# Reading a nanobody interface on the flagellar assembly factor FliW 1

The target is flagellar assembly factor FliW 1 from Helicobacter pylori, a protein that helps control how the bacterium builds its flagella. The sequence shown may be one domain of it.

Target sequence: MNYFLKAPILGFEHINEVRLEKIDSLFSRLMGQTNSPMALDMVLVNPYCLREYSFVIPKYIELLLELDSHSKVEVYCVVVLQKNLEDSMVNFLAPLVFNSKNGFGAQVALSMMDYPDFGFRDPLKSFVVKERERA

The site combines two kinds of surface. One is largely greasy: L26 and F27, with L124, V128 and V129 on a helix, and C49 and L50 on another. The other is the end of the target chain, where E131, R132, E133 and R134 place charges of both signs close together before A135. Target Y48, E86 and the loop residues I23, D24 and S25 lie around these.

The binder is a nanobody, numbered sequentially along the chain shown. Its three variable loops are called CDR1, CDR2 and CDR3, and the rest is framework.

Starting design: QVQLQESGGGLVQAGGSLRLSCAASGRTFNVFLMAWFRQTPGKEREFVAAIFLRLGIPLYADSVKGRLTISRGNAKNTVSLQMNVLKPDDTAVYYCAARAATERKPTAYWGQGTQVTVSS

This is the structural model for those sequences.
């Protein structure tokens, strides 16, 4: 689905239009739609499938995305792929929020002071598999 | 909705190799991860390895790095665990697991397990 960014993605402030495509029930791909030489192409993860995840959407983001009680809100976190893929990381402090009804999106910057259990580079593997499981 | 069938277990001498396989069937389209766990009597299940099916990203417990390799199998929704240089401490029931998500809460599915016995 195509989205217009009402607040930019950090490091890609020149990109206003993106396409979001599902890879599977956990991962999605986000691609920039621009003439810029710095194309956006990133992997997103559904954070609710990885951990307890909740945050307050800032009022200015609610206004920018035109959120109401009937809005369909989708939330994703950026996966920072590493050369050794096992070491890939997730940024839980900068969620992407999309209003799928109107096609608006934004990246939200969260403070670690407000969300001390969220990190900028949390290892993906630490949220997927428990080291121990009772039978 | 998802059924898992393990195969490839058995008896092997220390230093030997085994290849475990797991096939997922049923409503598998929401499965995003397949994994191996193992359990010895009186202990909790221990994570061994996992793989994200579509991206192919493997994950390993520190205790098995370099000896065990998880990979996607030849058939769709199949994973395998290549086990090399086996030690008696690797003796356990090995369970295949799968995780699938439909909304915000993933569901885990478990196989029946396959016995691996490593003799001295």
């Amino acid at each position: 689905m195509n989205y217009f960014l009402k607040a930019p993605i950090l490091g890609f402030e020149h990109i206003n239009e993106v396409r979001l495509e599902k890879i599977d029930s956990l991962f999605s791909r986000l691609m920039g739609q621009t003439n810029s030489p710095m194309a956006l192409d990133m992997v997103l993860v559904n954070p609710y499938c990885l951990r307890e995840y909740s945050f307050v959407i800032p009022k200015y983001i609610e206004l920018l995305l035109e959120l109401d009680s009937h809005s369909k809100v989708e939330v994703y976190c950026v996966v920072v792929l590493q050369k050794n893929l096992e070491d890939s990381m997730v940024n839980f402090l900068a969620p992407l929020v999309f209003n799928s009804k109107n096609g608006f999106g934004a990246q939200v910057a969260l403070s670690m002071m407000d969300y001390p259990d969220f990190g900028f580079r949390d290892p993906l593997k630490s949220f997927v598999v428990k080291e121990r499981e009772r039978a | 909705q998802v059924q898992l069938q393990e195969s490839g277990g058995g008896l092997v001498q220390a230093g030997g190799s085994l290849r475990l396989s797991c096939a997922a069937s049923g409503r598998t389209f929401n499965v995003f991860l397949m994994a191996w766990f193992r359990q010895t009597p009186g202990k909790e299940r221990e994570f061994v390895a996992a793989i994200f099916l579509r991206l192919g990203i493997p994950l390993y417990a520190d205790s098995v790095k370099g000896r065990l390799t998880i990979s996607r199998g030849n058939a769709k929704n199949t994973v395998s665990l290549q086990m090399n240089v086996l030690k008696p401490d690797d003796t356990a029931v090995y369970y295949c697991a799968a995780r699938a998500a439909t909304e915000r809460k993933p569901t885990a599915y478990w196989g029946q397990g396959t016995q691996v016995t490593v003799s001295s």

In the starting model, binder F52 in CDR2 sits among target L26, F27, L124 and V128. Binder F32 and L33 in CDR1 meet L26 and V128. In CDR3, the side chain of binder R99 hydrogen-bonds to the target backbone at C49 and V128.

Structures and outcomes alike are computed: each binding call rests on how the interface looks in a predicted complex, and nothing here has been measured. Each candidate below changes the running best at that point.

1. What happens with T to V at position 102, in CDR3, where a polar side chain gives way to a greasy one of similar size?
Prediction: the candidate is predicted to bind more tightly and becomes the running best. Neither T102 nor V102 holds a steady contact with the target. The one listed change is a loss elsewhere, the hydrogen bond from the side chain of binder R54 to the backbone of target I23. The contacts therefore do not explain the gain.

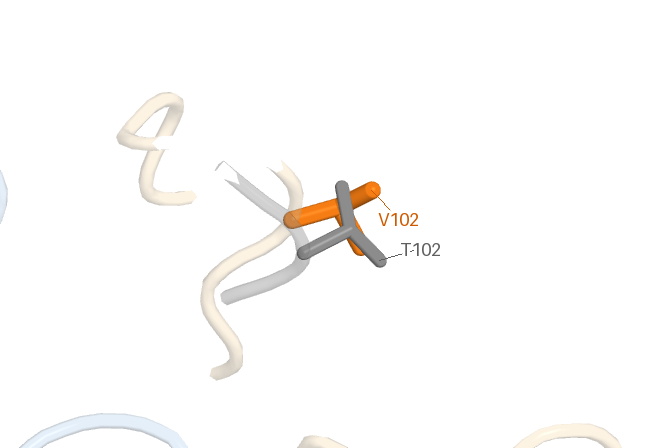
T to V at position 102, with the old side chain in gray and the new one in orange; no target residue (these are drawn in blue) is close enough to appear. Dashes in these pictures mark polar contacts in a single prediction; the text follows the consensus of the predictions, so the two can differ.

2. What does L to E at position 59, in CDR2, do by replacing a greasy side chain with a negative one?
Prediction: computed binding goes down sharply, so the running best stays as it was. L59 rests against target E86 and K125. With E59 the model settles on no trustworthy placement, so there are no new contacts to read. A likely reason is that a negative charge is unwelcome beside target E86, which is also negative.

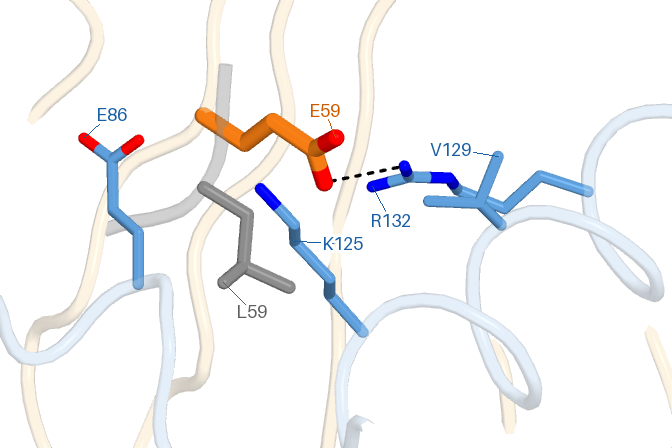
L to E at position 59, shown with target E86, K125, V129 and R132.

3. How does the interface respond to L to K at position 33, in CDR1, a greasy residue exchanged for a long, positive one?
Prediction: predicted affinity is far lower, and the mutation is not kept. L33 makes only light contact with target V128. K33 forms a salt bridge with target E131 instead, and the whole binder shifts. Binder R99 also pairs with E131, and binder F32 reaches C49, but binder F37 leaves E133 and F47 leaves V129. The new charge pairing evidently does not make up for the change, perhaps because a charged group suits the greasy surface near V128 poorly.

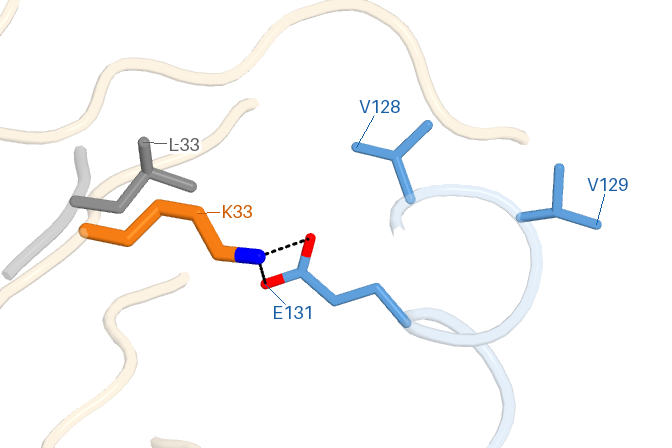
L to K at position 33, shown with target V128, V129 and E131.

4. Does F to E at position 29, in CDR1, matter when a large aromatic ring is exchanged for a negative side chain?
Prediction: predicted binding is improved, and this candidate is the new running best. Position 29 has no steady target contact before or after. The listed gain lies elsewhere, a hydrogen bond from the backbone of binder E103 to target N46. How a change at position 29 would bring that about is not clear from the contacts.

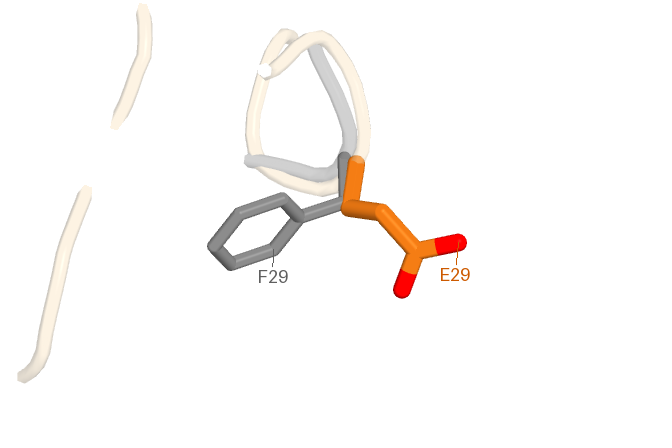
F to E at position 29, with no target residue close enough to be drawn.

5. What follows from L to P at position 33, which returns to this CDR1 position with a compact, rigid residue?
Prediction: the candidate is predicted to bind much more weakly, and the running best is unchanged. L33 touches target V128, whereas P33 has no steady contact, and the pose shifts. Also lost are the backbone hydrogen bond from binder N30 to target S25, the contact of binder F47 with V129 and that of binder F52 with L26. Proline probably lacks the greasy reach that leucine has here.

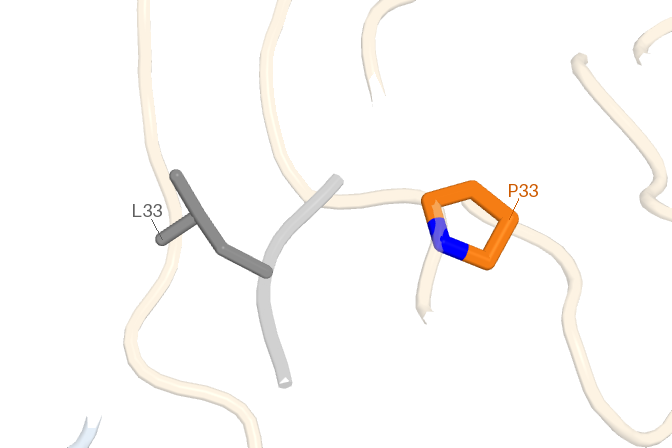
L to P at position 33, with the old binder laid onto the new pose and no target residue close enough to be drawn.

6. Is A to T at position 101, in CDR3, a useful way to add a little bulk and a hydroxyl group?
Prediction: computed binding drops by a wide margin, and the mutation is set aside. A101 lies against target C49. T101 keeps that contact and adds a hydrogen bond to target S25, yet binder R99 loses its bond to the backbone of V128, the backbone of binder E103 loses N46, and binder W110 leaves E133. One added polar contact may simply be worth less than those lost around it.

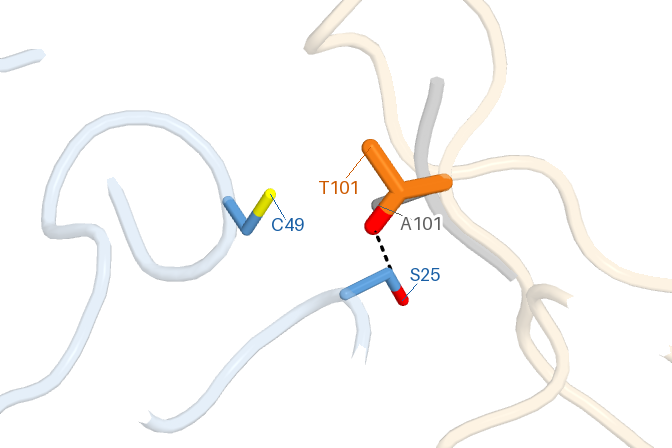
A to T at position 101, shown with target S25 and C49.

7. Can M stand in for F at position 32, in CDR1, keeping the side chain greasy but removing the ring?
Prediction: the mutation is predicted to weaken binding greatly, so the earlier design is retained. F32 rests against target L26. With M32 the model gives no placement worth trusting, and its contacts cannot be compared. The result hints that a flat aromatic ring suits this spot better than a flexible chain.

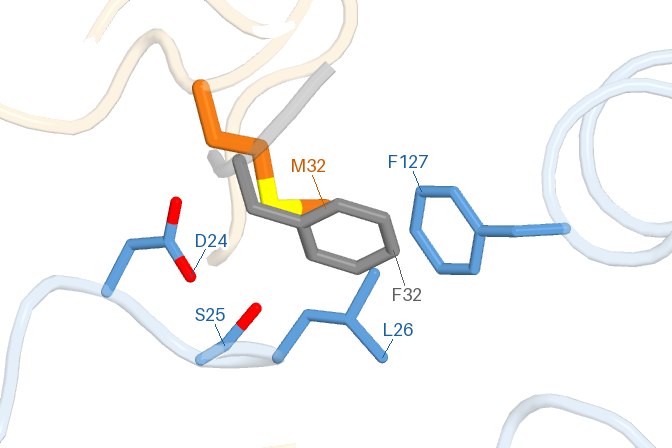
F to M at position 32, shown with target D24, S25, L26 and F127.

8. What does R to M at position 99, in CDR3, do when a long positive side chain becomes a long greasy one?
Prediction: predicted affinity falls steeply, and the running best stands. The side chain of R99 hydrogen-bonds to the target backbone at C49 and V128. M99 leaves the model without a dependable pose. Methionine cannot supply arginine's hydrogen bonds, which is a plausible reason.

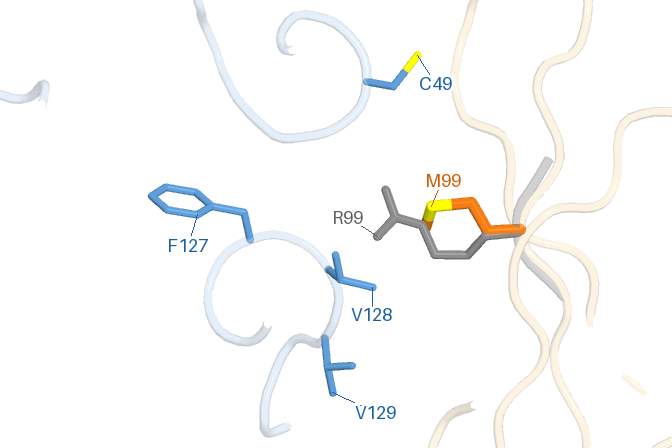
R to M at position 99, with the variant laid onto the earlier design's pose beside target C49, F127, V128 and V129.

9. What is the effect of F to Y at position 52, in CDR2, which adds just one hydroxyl group to the ring?
Prediction: predicted binding is strongly reduced, and F52 is kept. F52 sits among target L26, F27, L124 and V128. Y52 keeps the first three and gains a hydrogen bond to the backbone of L124, but loses V128 as the pose shifts. Binder F47 trades V129 for V128, binder W110 leaves E133, and the bond from the backbone of binder E103 to N46 goes. A polar group may fit badly into such a greasy pocket.

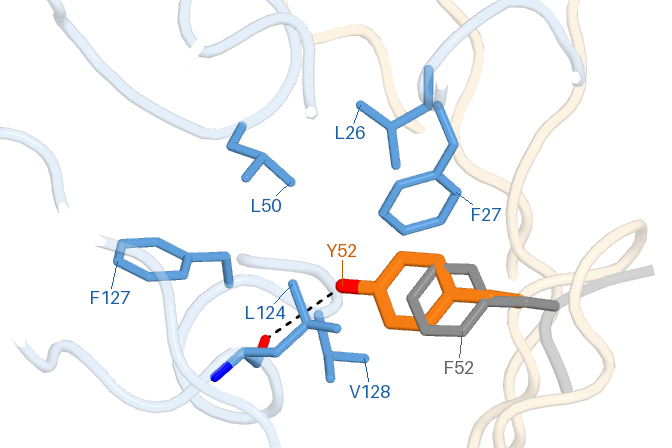
F to Y at position 52, shown with target L26, F27, L50, L124, F127 and V128.

10. How does R to E at position 104, in CDR3, fare as a full reversal of charge?
Prediction: the candidate is predicted to bind far more weakly and is not carried forward. R104 lies against target Y48. E104 hydrogen-bonds to target N46 instead, while binder A101 loses C49 and the backbone of binder E103 loses its own bond to N46. The loss of arginine's long, positive side chain is a reasonable suspect.

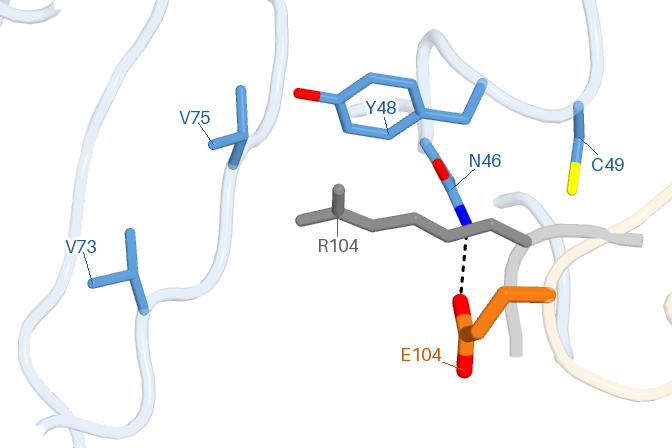
R to E at position 104, shown with target N46, Y48, C49, V73 and V75.

11. Would R to Y at position 99 work, with an aromatic ring that still carries a polar group?
Prediction: computed binding goes down heavily, and R99 remains. Its hydrogen bonds to the target backbone at C49 and V128 are again what is at stake, and Y99 yields no reliable pose. Tyrosine can hydrogen-bond, but it has neither arginine's charge nor its several bonding groups.

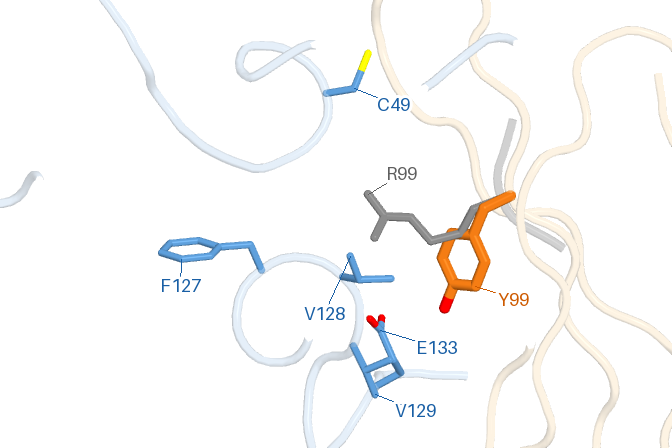
R to Y at position 99, with the variant laid onto the earlier design's pose beside target C49, F127, V128, V129 and E133.

12. What if position 104 goes from R to V, becoming short and greasy with no charge at all?
Prediction: predicted affinity is much lower, and the running best does not change. V104 still touches target Y48, as R104 does, so that contact alone is not enough. Binder A101 again loses C49, and the backbone of binder E103 again loses N46. As with E104, the positive charge and length of arginine are missing.

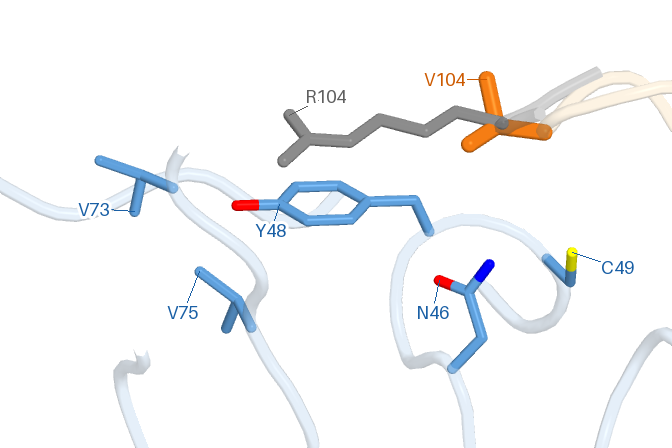
R to V at position 104, shown with target N46, Y48, C49, V73 and V75.

13. What does P to L at position 106, in CDR3, bring by trading a rigid residue for a larger, more flexible one?
Prediction: the mutation is predicted to weaken binding by a large margin, and P106 stays. P106 rests against target C49. L106 leaves no pose the model is sure of, so contacts cannot explain the drop. Lost rigidity in the loop is one possibility.

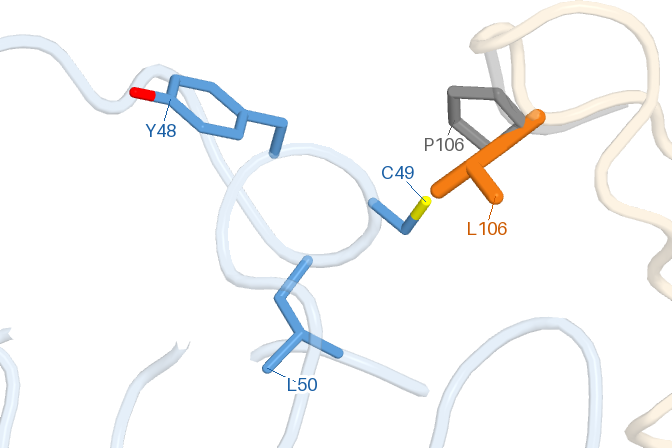
P to L at position 106, with the variant laid onto the earlier design's pose beside target Y48, C49 and L50.

14. Does R to V at position 99 give a short, greasy side chain a place here?
Prediction: predicted binding is far poorer, and the design goes forward without it. R99 bonds to the target backbone at C49 and V128, and with V99 the model again finds no dependable placement. Valine has no side-chain group able to form those hydrogen bonds.

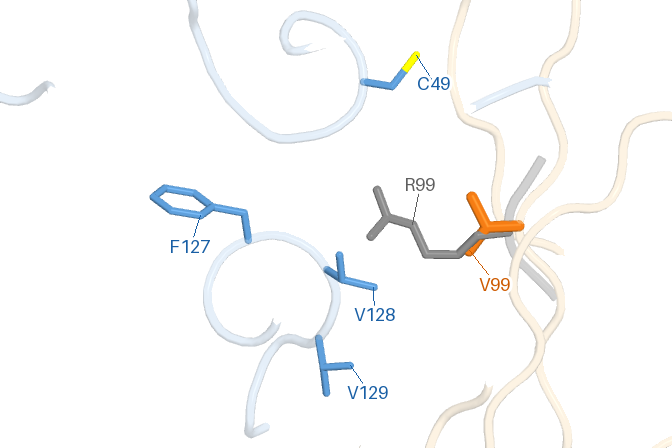
R to V at position 99, with the variant laid onto the earlier design's pose beside target C49, F127, V128 and V129.

15. What does A to P at position 101 do, adding bulk without adding a polar group?
Prediction: predicted affinity is higher, and P101 joins the running best. A101 touches target C49, while P101 touches both S25 and C49. The pose shifts: binder F32 gains C49 and binder F37 gains K130 and E131, while binder F52 loses L124, L55 loses I23, and the backbone of Y60 loses its bond to E86. Proline's larger greasy surface may account for part of the gain.

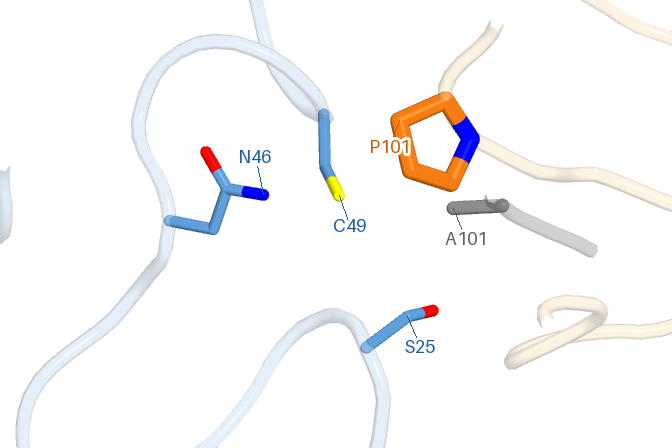
A to P at position 101, shown with target S25, N46 and C49.

16. How does T to K at position 107, in CDR3, change matters by introducing a long, positive side chain?
Prediction: the candidate is predicted to strengthen binding and becomes the running best. T107 touches target A135 only. K107 keeps A135, reaches E133 and forms a salt bridge with it. Opposite charges meeting at the end of the target chain offer a simple explanation.

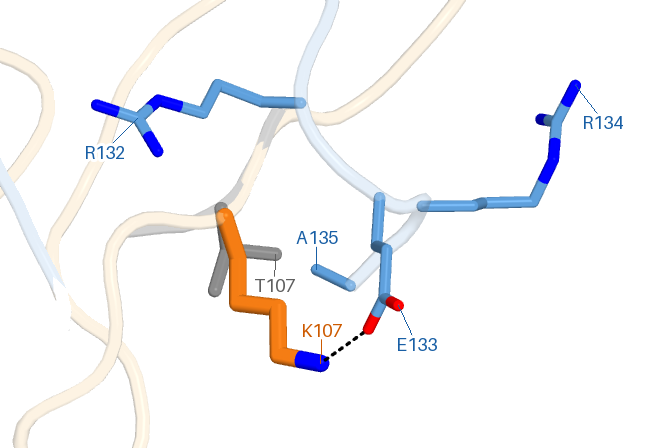
T to K at position 107, shown with target R132, E133, R134 and A135.

17. Does F to M at position 32 turn out differently now that the surrounding design has changed?
Prediction: computed binding is again much lower, and F32 is kept. In this background F32 touches target C49 as well as L26. M32 once more gives no trustworthy pose, which agrees with the idea that the ring itself matters.

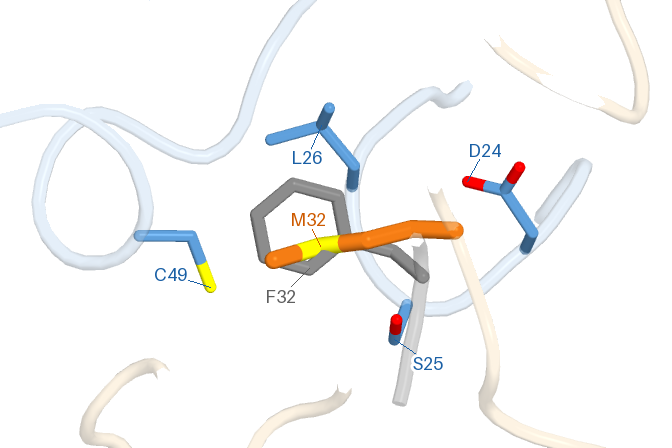
F to M at position 32, shown with target D24, S25, L26 and C49.

The overall best is the design carrying V102, E29, P101 and K107, predicted to bind far more tightly than the starting design.

Final design: QVQLQESGGGLVQAGGSLRLSCAASGRTENVFLMAWFRQTPGKEREFVAAIFLRLGIPLYADSVKGRLTISRGNAKNTVSLQMNVLKPDDTAVYYCAARAPVERKPKAYWGQGTQVTVSS

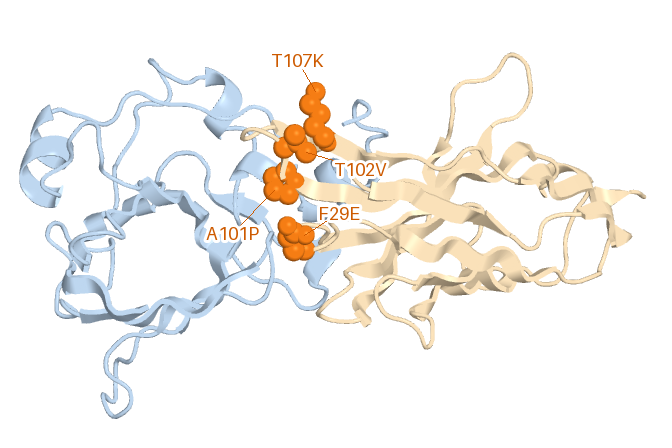
The whole final complex, with the target in pale blue, the binder in pale orange and the side chains that differ from the start as orange spheres.

What does this target want from a binder? The predictions favor greasy side chains against its greasy surface. Binder F52 should stay a plain phenylalanine near target L26, F27 and V128, since even tyrosine costs a great deal. Binder F32 should keep its ring beside L26 and C49, and L33 its leucine beside V128, where both lysine and proline fail. At position 59, beside E86, leucine is favored and a negative charge is best avoided.

In CDR3, arginine is favored at two positions. In the final model, R99 hydrogen-bonds to the target backbone at F127 and V128, and methionine, tyrosine and valine all do badly in its place. R104 bonds to Y48 and to the backbone of V73, and neither glutamate nor valine replaces it. Proline is favored at 106 over leucine, and at 101 over alanine, while threonine at 101 does poorly.

At the end of the target chain, a positive side chain at position 107 suits E133. A new salt bridge or hydrogen bond is no guarantee, however: K33, T101, Y52 and E104 each gain one and are still predicted to bind far more weakly. V102 and E29 also help in the predictions, but without touching the target, so they support no firm rule about contact chemistry.